Biochemist: The target is the nitrogen regulatory protein PtsN: MLLSDLLSLDRVLPNVRANSKKRLLELISEELVRNDESLNSREIFESLCARERLGSTGLGNGVAIPHGRISENATVQAIFVKLSKPLAFDAQDGKPVDLLFALVVPQNCSSDHLKLLSQVAEQFSDPQLLSQIRNSDEPAELLELLSGTQH

The starting nanobody, numbered sequentially, is: QVQLVESGGGLAKPGGSLRLSCVATGTLSSGKRMGWYRQAPGKDRELVAEIFATGGTKYADSVKGRFTISRDDAKNAVYLQMSDLKSEDTAVYYCNIRQIVVIDFDLTTYPYWGQGTRVTVSS

Here is the predicted structure of the unmutated complex.
Amino acid sequence: MLLSDLLSLDRVLPNVRANSKKRLLELISEELVRNDESLNSREIFESLCARERLGSTGLGNGVAIPHGRISENATVQAIFVKLSKPLAFDAQDGKPVDLLFALVVPQNCSSDHLKLLSQVAEQFSDPQLLSQIRNSDEPAELLELLSGTQH
Amino acid sequence: QVQLVESGGGLAKPGGSLRLSCVATGTLSSGKRMGWYRQAPGKDRELVAEIFATGGTKYADSVKGRFTISRDDAKNAVYLQMSDLKSEDTAVYYCNIRQIVVIDFDLTTYPYWGQGTRVTVSS
Repeated sequence: MLLSDLLSLDRVLPNVRANSKKRLLELISEELVRNDESLNSREIFESLCARERLGSTGLGNGVAIPHGRISENATVQAIFVKLSKPLAFDAQDGKPVDLLFALVVPQNCSSDHLKLLSQVAEQFSDPQLLSQIRNSDEPAELLELLSGTQH
Repeated sequence: QVQLVESGGGLAKPGGSLRLSCVATGTLSSGKRMGWYRQAPGKDRELVAEIFATGGTKYADSVKGRFTISRDDAKNAVYLQMSDLKSEDTAVYYCNIRQIVVIDFDLTTYPYWGQGTRVTVSS
């Protein structure tokens, strides 16, 4: 499953501003439902927060991968957010976060959905990729970088 | 159970070449970071080279331009081509594979280390 299968241009948000982790997760939840009335932003927000309470999803190097579960009738939802100012996220390395990839999966998620989480985390461990992402504010460019296309 | 088997170490003269290989046995997920570290007698272990899931690479300054890391994901293997060897390259070289897996909807990083292969560069 390719990241390009999960992200559309309107799910790549450069220059987002949020003053707290909770507010950021709320904004993410609102954006995920913007064009899909079958989704419930409160449900998504509560799920993202519930997962975050078990331990920060901040991986280090300014990256976080917020994730959660929603009803088994929903499809996988993803969104990429680049913050205009880094935000404290309680990441393992103590550094603030400016890059977030949020993933919400059905309650009965398959091993393929879990592999996607690990694949995203592994891609975001490459410092050259992170530098390219940080040097771009164009959603189309960002989407290409996130899909593994070399430019 | 994952086991890493290094090979290709040995004795070389200055200016010579060696190719190190590391093959993992057991079950590994896709999308992993692989690398080579080394430890000279009396010194701390240091990074030599790593290759990321993206194919991107990073090298220690002391080996840049002389060593090349590569990977073969079908064989779960990582290689280090060492050229223009110097006496300062004498060390035990360790293969490292790190993978991120999901356990109970949580991301966990598992490092795996080989036993090491000795490289000696002497005139």

Structural biologist: Every structure and outcome here is a computed prediction, untested by experiment.

Biochemist: Do F52K, Q99Y, V102Y and D106Q make it a weaker binder?

Structural biologist: Yes, far weaker in the prediction. Originally, binder F52 lies against target S125, D126 and P127, Q99 grazes E122, V102 meets L114 and L117, and D106 forms a salt bridge with R51. The variant cannot be placed reliably, so the cause is unclear. The start remains our best so far, the incumbent.

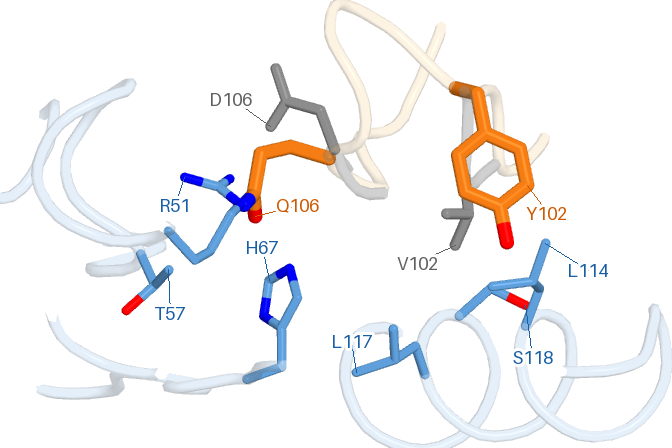
V102Y and D106Q overlaid on the earlier pose near target R51, L114 and L117, with old side chains gray, new ones orange and target residues blue. Dashes in these pictures mark polar contacts in a single prediction; the text follows the consensus of the predictions, so the two can differ.

Biochemist: Would G56N with D106I bind any differently?

Structural biologist: Yes, far more strongly by prediction, and both edits stay. Binder G56 only brushed target D126, whereas asparagine hydrogen-bonds to it and rests against it and Q128. An amide suits a carboxylate, which may explain the gain, though neither edit is tried alone. Binder I106 gives up the salt bridge to target R51, so that pairing looks dispensable.

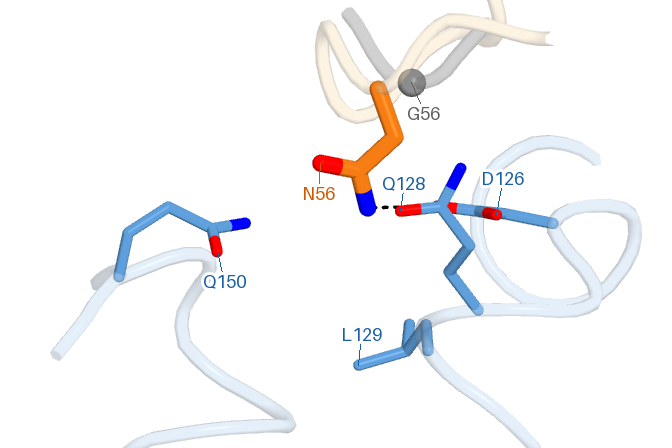
G56N beside target D126 and Q128.

Biochemist: Relative to this incumbent, is I100Y with I103P tighter or looser?

Structural biologist: Much looser, as modelled. Binder Y100 keeps target A121 and E122, adds L59 and S118, and moves its backbone hydrogen bond from E122 to S118. Binder position 103 has no lasting contact either way. The contacts don't explain the loss; perhaps proline strains the CDR3 loop.

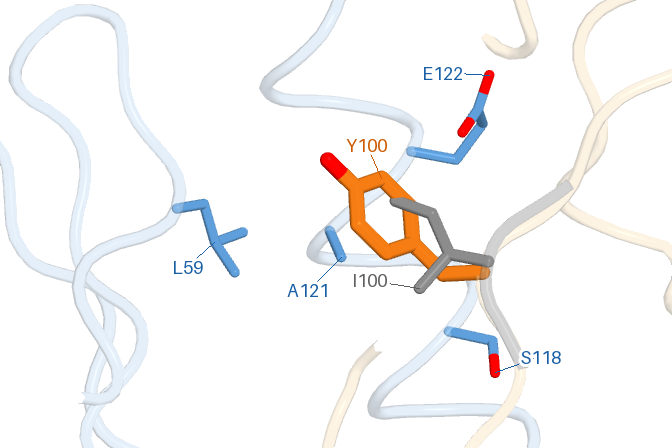
I100Y among target L59, S118, A121 and E122.

Biochemist: What verdict would you give G31N, R33Y and R98K?

Structural biologist: Unfavourable; predicted binding drops sharply. Binder N31 settles against target E122, but positions 33 and 98 lose their light touch on it. The pose shifts, and binder F52, A53 and T54 each lose a contact. The arginines may have helped orient the binder near that glutamate.

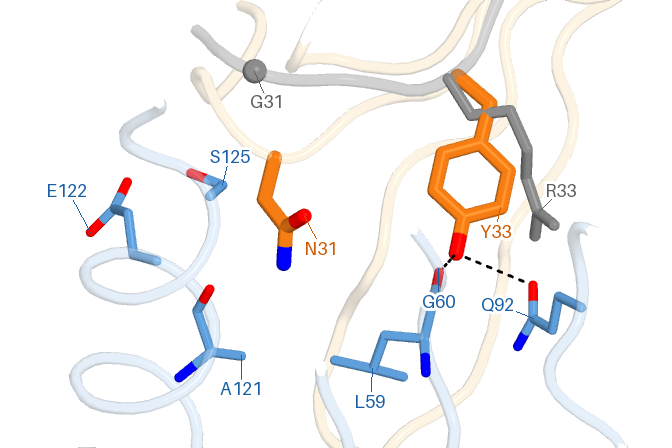
R33Y and G31N near target E122 and S125, with the old binder overlaid on the new pose.

Biochemist: Does K32G with N56L bind more tightly than the incumbent?

Structural biologist: No, far less tightly by prediction, and without a dependable pose. Binder K32 only skimmed target E122, while N56 hydrogen-bonded to D126. Leucine's side chain cannot make that bond, a plausible cost, although glycine might also loosen CDR1.

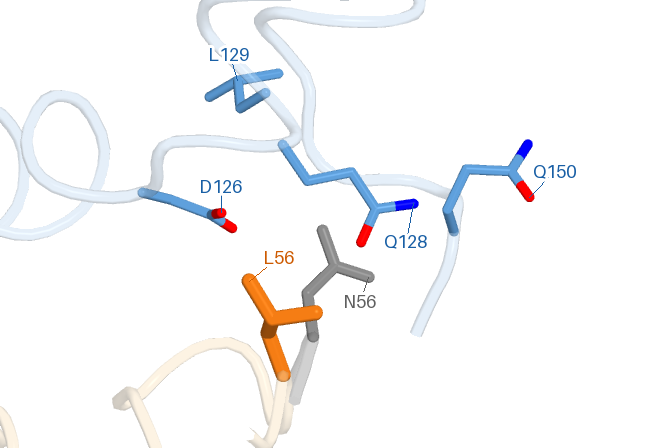
N56L beside target D126 and Q128.

Biochemist: I wonder whether A53G, K58N, I100Y and P111D weaken binding.

Structural biologist: They strengthen it, in fact, according to the model, and all four carry forward. Binder G53 trades packing on target E122 for a backbone hydrogen bond. Position 58, previously disengaged, now bonds to target D126 and touches Q128. Binder Y100 lies along target S118, A121 and E122, bonding to S118 through backbone and reaching S125 with its hydroxyl. Binder D111 makes no steady contact, and T54 loses target D126. Since I100Y also appeared in a losing step, its companions evidently matter.

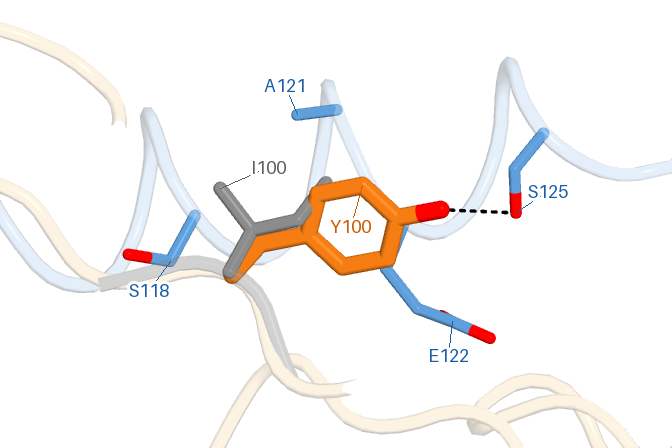
I100Y along target S118, A121, E122 and S125.

Biochemist: Would F52W, Y100I and L107G change binding?

Structural biologist: Yes, it is predicted to be much weaker. The pose shifts, binder W52 loses target E122 and S125 while gaining P127, and I100 loses the bonds to S118 and S125. Binder L107 covered target L59 and A121; glycine has no side chain to do so, probably leaving that hydrophobic patch exposed.

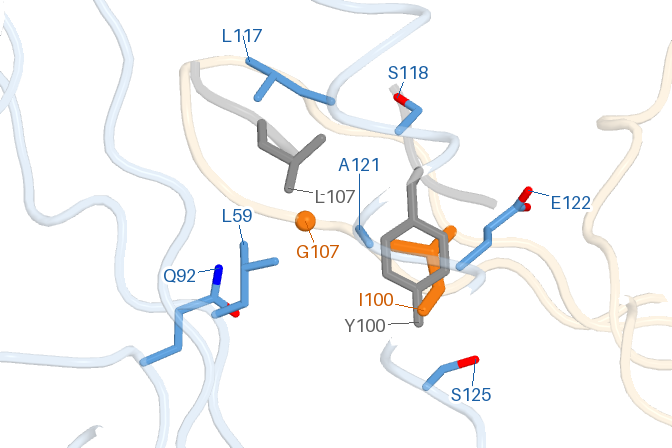
Y100I and L107G near target L59, S118, A121 and S125.

Biochemist: Is the variant with R33Q, N56S, V101I and F105W tighter or looser?

Structural biologist: Far looser, as computed. Binder Q33 exchanges packing on target E122 for a bond to S125, S56 keeps the D126 bond but loses Q150, and I101 still grazes S118. Binder W105 retains its backbone bonds, but stops packing against target R51 and G68 and picks up C109. The larger ring may fit poorly, though it isn't tested alone.

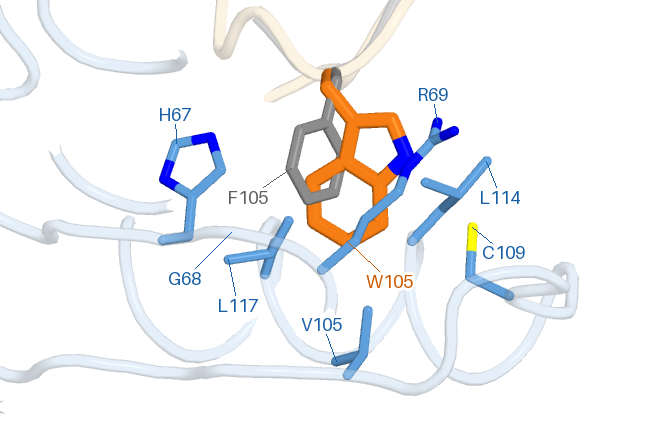
F105W among target H67, G68, R69, C109 and L114.

Biochemist: What is your verdict on K32R, V101I and T109A?

Structural biologist: Favourable; predicted binding goes up, making this the incumbent. Their own contacts don't explain it: as before, binder 32 brushes target E122, 101 brushes S118, and 109 has no steady partner. Elsewhere, binder S29 gains a hydrogen bond to target E122 and T54 regains one to D126, while binder R33, F52 and G53 let go of E122. The benefit may be indirect.

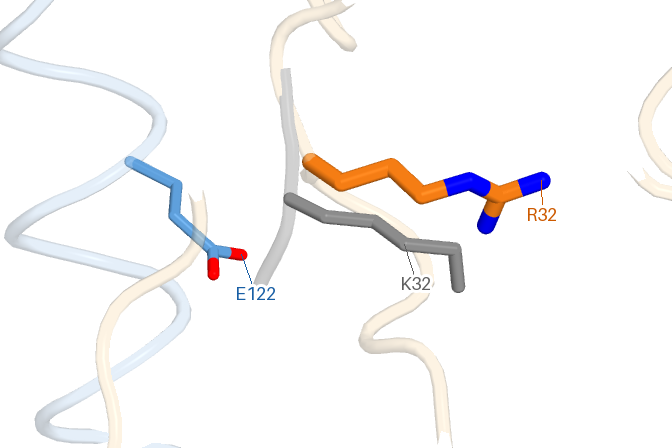
K32R near target E122.

Biochemist: Do S29A, N56H, Y100F and L107S give tighter binding?

Structural biologist: No, it is expected to be much looser, and no trustworthy pose emerges. In the incumbent, binder S29 and N56 bond to target E122 and D126, Y100 lies along the helix, and L107 covers target L59, L117 and A121. Disturbing polar and hydrophobic contacts together may be too much.

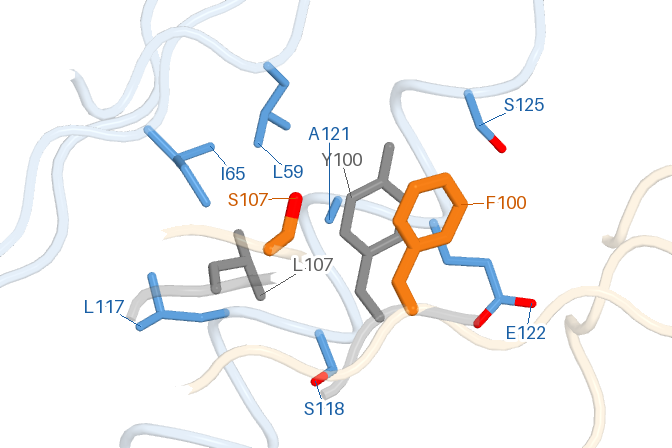
Y100F and L107S near target L59, L117, A121 and E122.

Biochemist: Might G31Y with L107G make a weaker binder?

Structural biologist: Yes, far weaker in the model. Binder 31 goes from grazing target E122 to lying against K115, S118 and Q119, but G107 abandons L59, L117 and A121. The pose moves, and binder S29 and T54 lose their hydrogen bonds. Each step removing L107 has fared badly, suggesting its hydrophobic bulk matters.

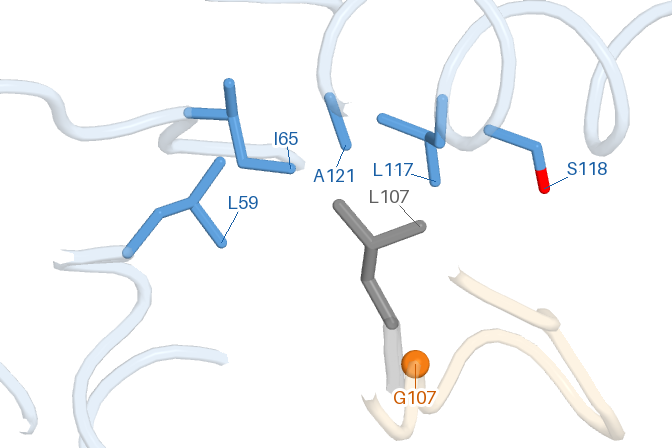
L107G beside target L59, L117 and A121.

Biochemist: Would N56D, Y100F and F105L leave binding any different?

Structural biologist: Yes, weaker, the prediction says. Binder D56 replaces the hydrogen bond to target D126 with a nearby like charge. Binder L105 keeps its backbone bonds but loses target G68, V105 and L114. Repulsion and poorer filling are both plausible causes, whereas binder F100 preserves tyrosine's contacts.

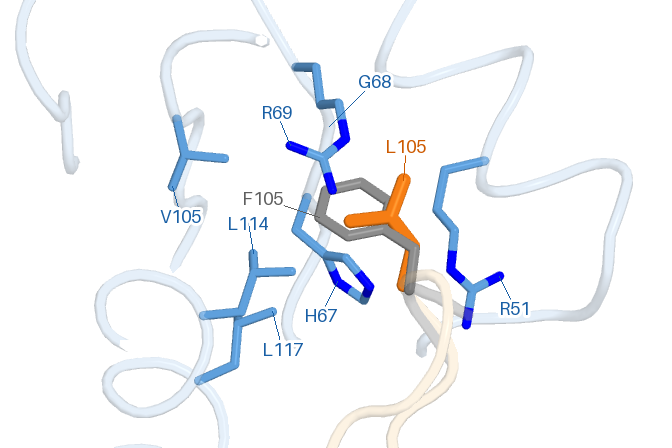
F105L among target H67, G68, R69, V105 and L114.

Biochemist: Tighter or looser with S30P, D104G, A109P and Y110E?

Structural biologist: Neither; predicted affinity roughly matches the incumbent's, so the edits are not kept. Binder 30 loses a faint touch on target Q119, and the other positions have no persistent contact before or after, which probably explains the tolerance.

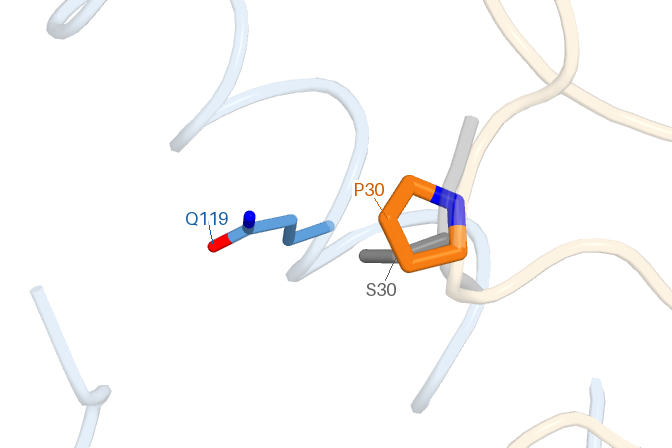
S30P near target Q119.

Biochemist: How would you judge I101D, F105Q and I106E?

Structural biologist: Unfavourable; computed binding goes down. Binder 101 and 106 still only skim target S118 and R51, and the glutamate forms no salt bridge. Binder Q105 loses both the ring's packing and the backbone bonds to target R51 and H67, the likeliest cost.

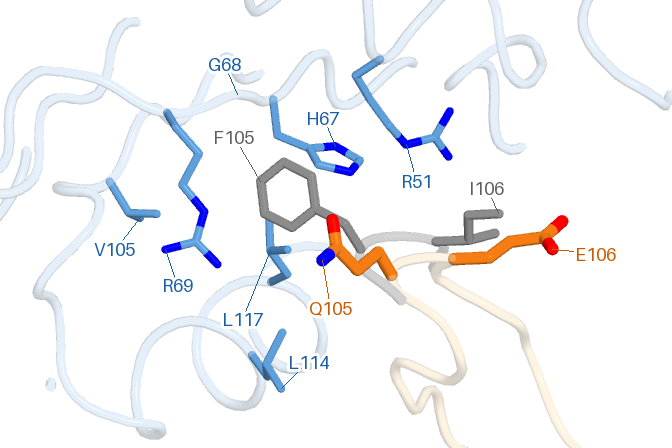
F105Q and I106E near target R51, H67 and R69.

Biochemist: Does the variant with S30H, G31S, Y100M and I106R bind more tightly?

Structural biologist: No, far less tightly, as modelled. Binder H30 grazes target K115 instead of Q119, S31 gains contact with S118 and Q119, and M100 keeps its packing but loses the backbone bond to E122. Binder R106 brings positive charge close to target R51, while binder S29 and T54 lose their bonds. Repulsion and lost bonds could both contribute.

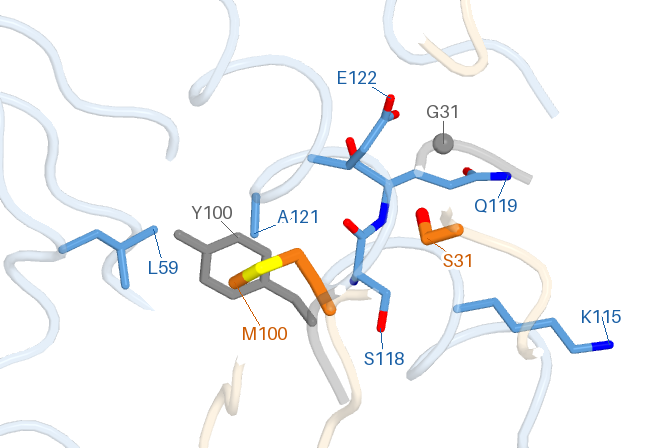
Y100M and G31S near target S118, Q119 and E122.

Biochemist: Could you tell me whether N56Y, T57Y and F105D weaken binding?

Structural biologist: Yes, greatly, by prediction. Binder Y56 hydrogen-bonds to target Q132 instead of D126, and Y57 loses the backbone bond to Q128. Binder D105 keeps its backbone bonds and gains a salt bridge to target R69, but the ring's packing is gone. The new polar contacts apparently cannot repay these losses.

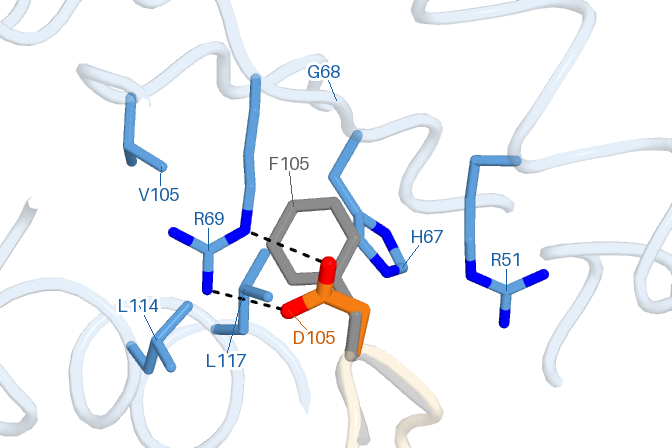
F105D among target R51, H67, R69 and L114.

Biochemist: Which design comes out best overall?

Structural biologist: The one carrying K32R, A53G, G56N, K58N, I100Y, V101I, D106I, T109A and P111D. It is predicted to bind far better than the start, with a confidently modelled interface: QVQLVESGGGLAKPGGSLRLSCVATGTLSSGRRMGWYRQAPGKDRELVAEIFGTGNTNYADSVKGRFTISRDDAKNAVYLQMSDLKSEDTAVYYCNIRQYIVIDFILTAYDYWGQGTRVTVSS

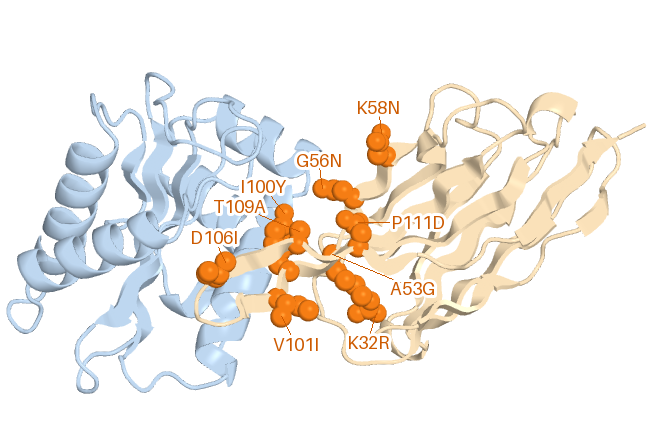
The final complex, with the target pale blue, the binder pale orange and side chains differing from the start as orange spheres.

Biochemist: So what does this target want from a binder?

Structural biologist: Edits always came in groups, so individual preferences are inferences. In CDR3, the predictions favour phenylalanine at binder 105, against target H67, G68, R69, V105 and L114, with backbone bonds to R51 and H67. They favour aliphatic side chains at binder 102 and 107, where valine and leucine cover target L59, L114, L117 and A121. Binder Y100 lies along the target's S118 to E122 stretch, although phenylalanine makes the same contacts.

In CDR2, they favour binder F52 against target S125 to P127, and small, neutral hydrogen-bond donors facing target D126, especially N56, supported by T54. Binder T57 adds a backbone bond to target Q128, and S29 in CDR1 bonds to target E122.

They disfavour resizing binder F105 or making it polar, shrinking L107, replacing N56, and placing like charges beside target D126 or R51. Extra contacts seem to help little when they come at the expense of these.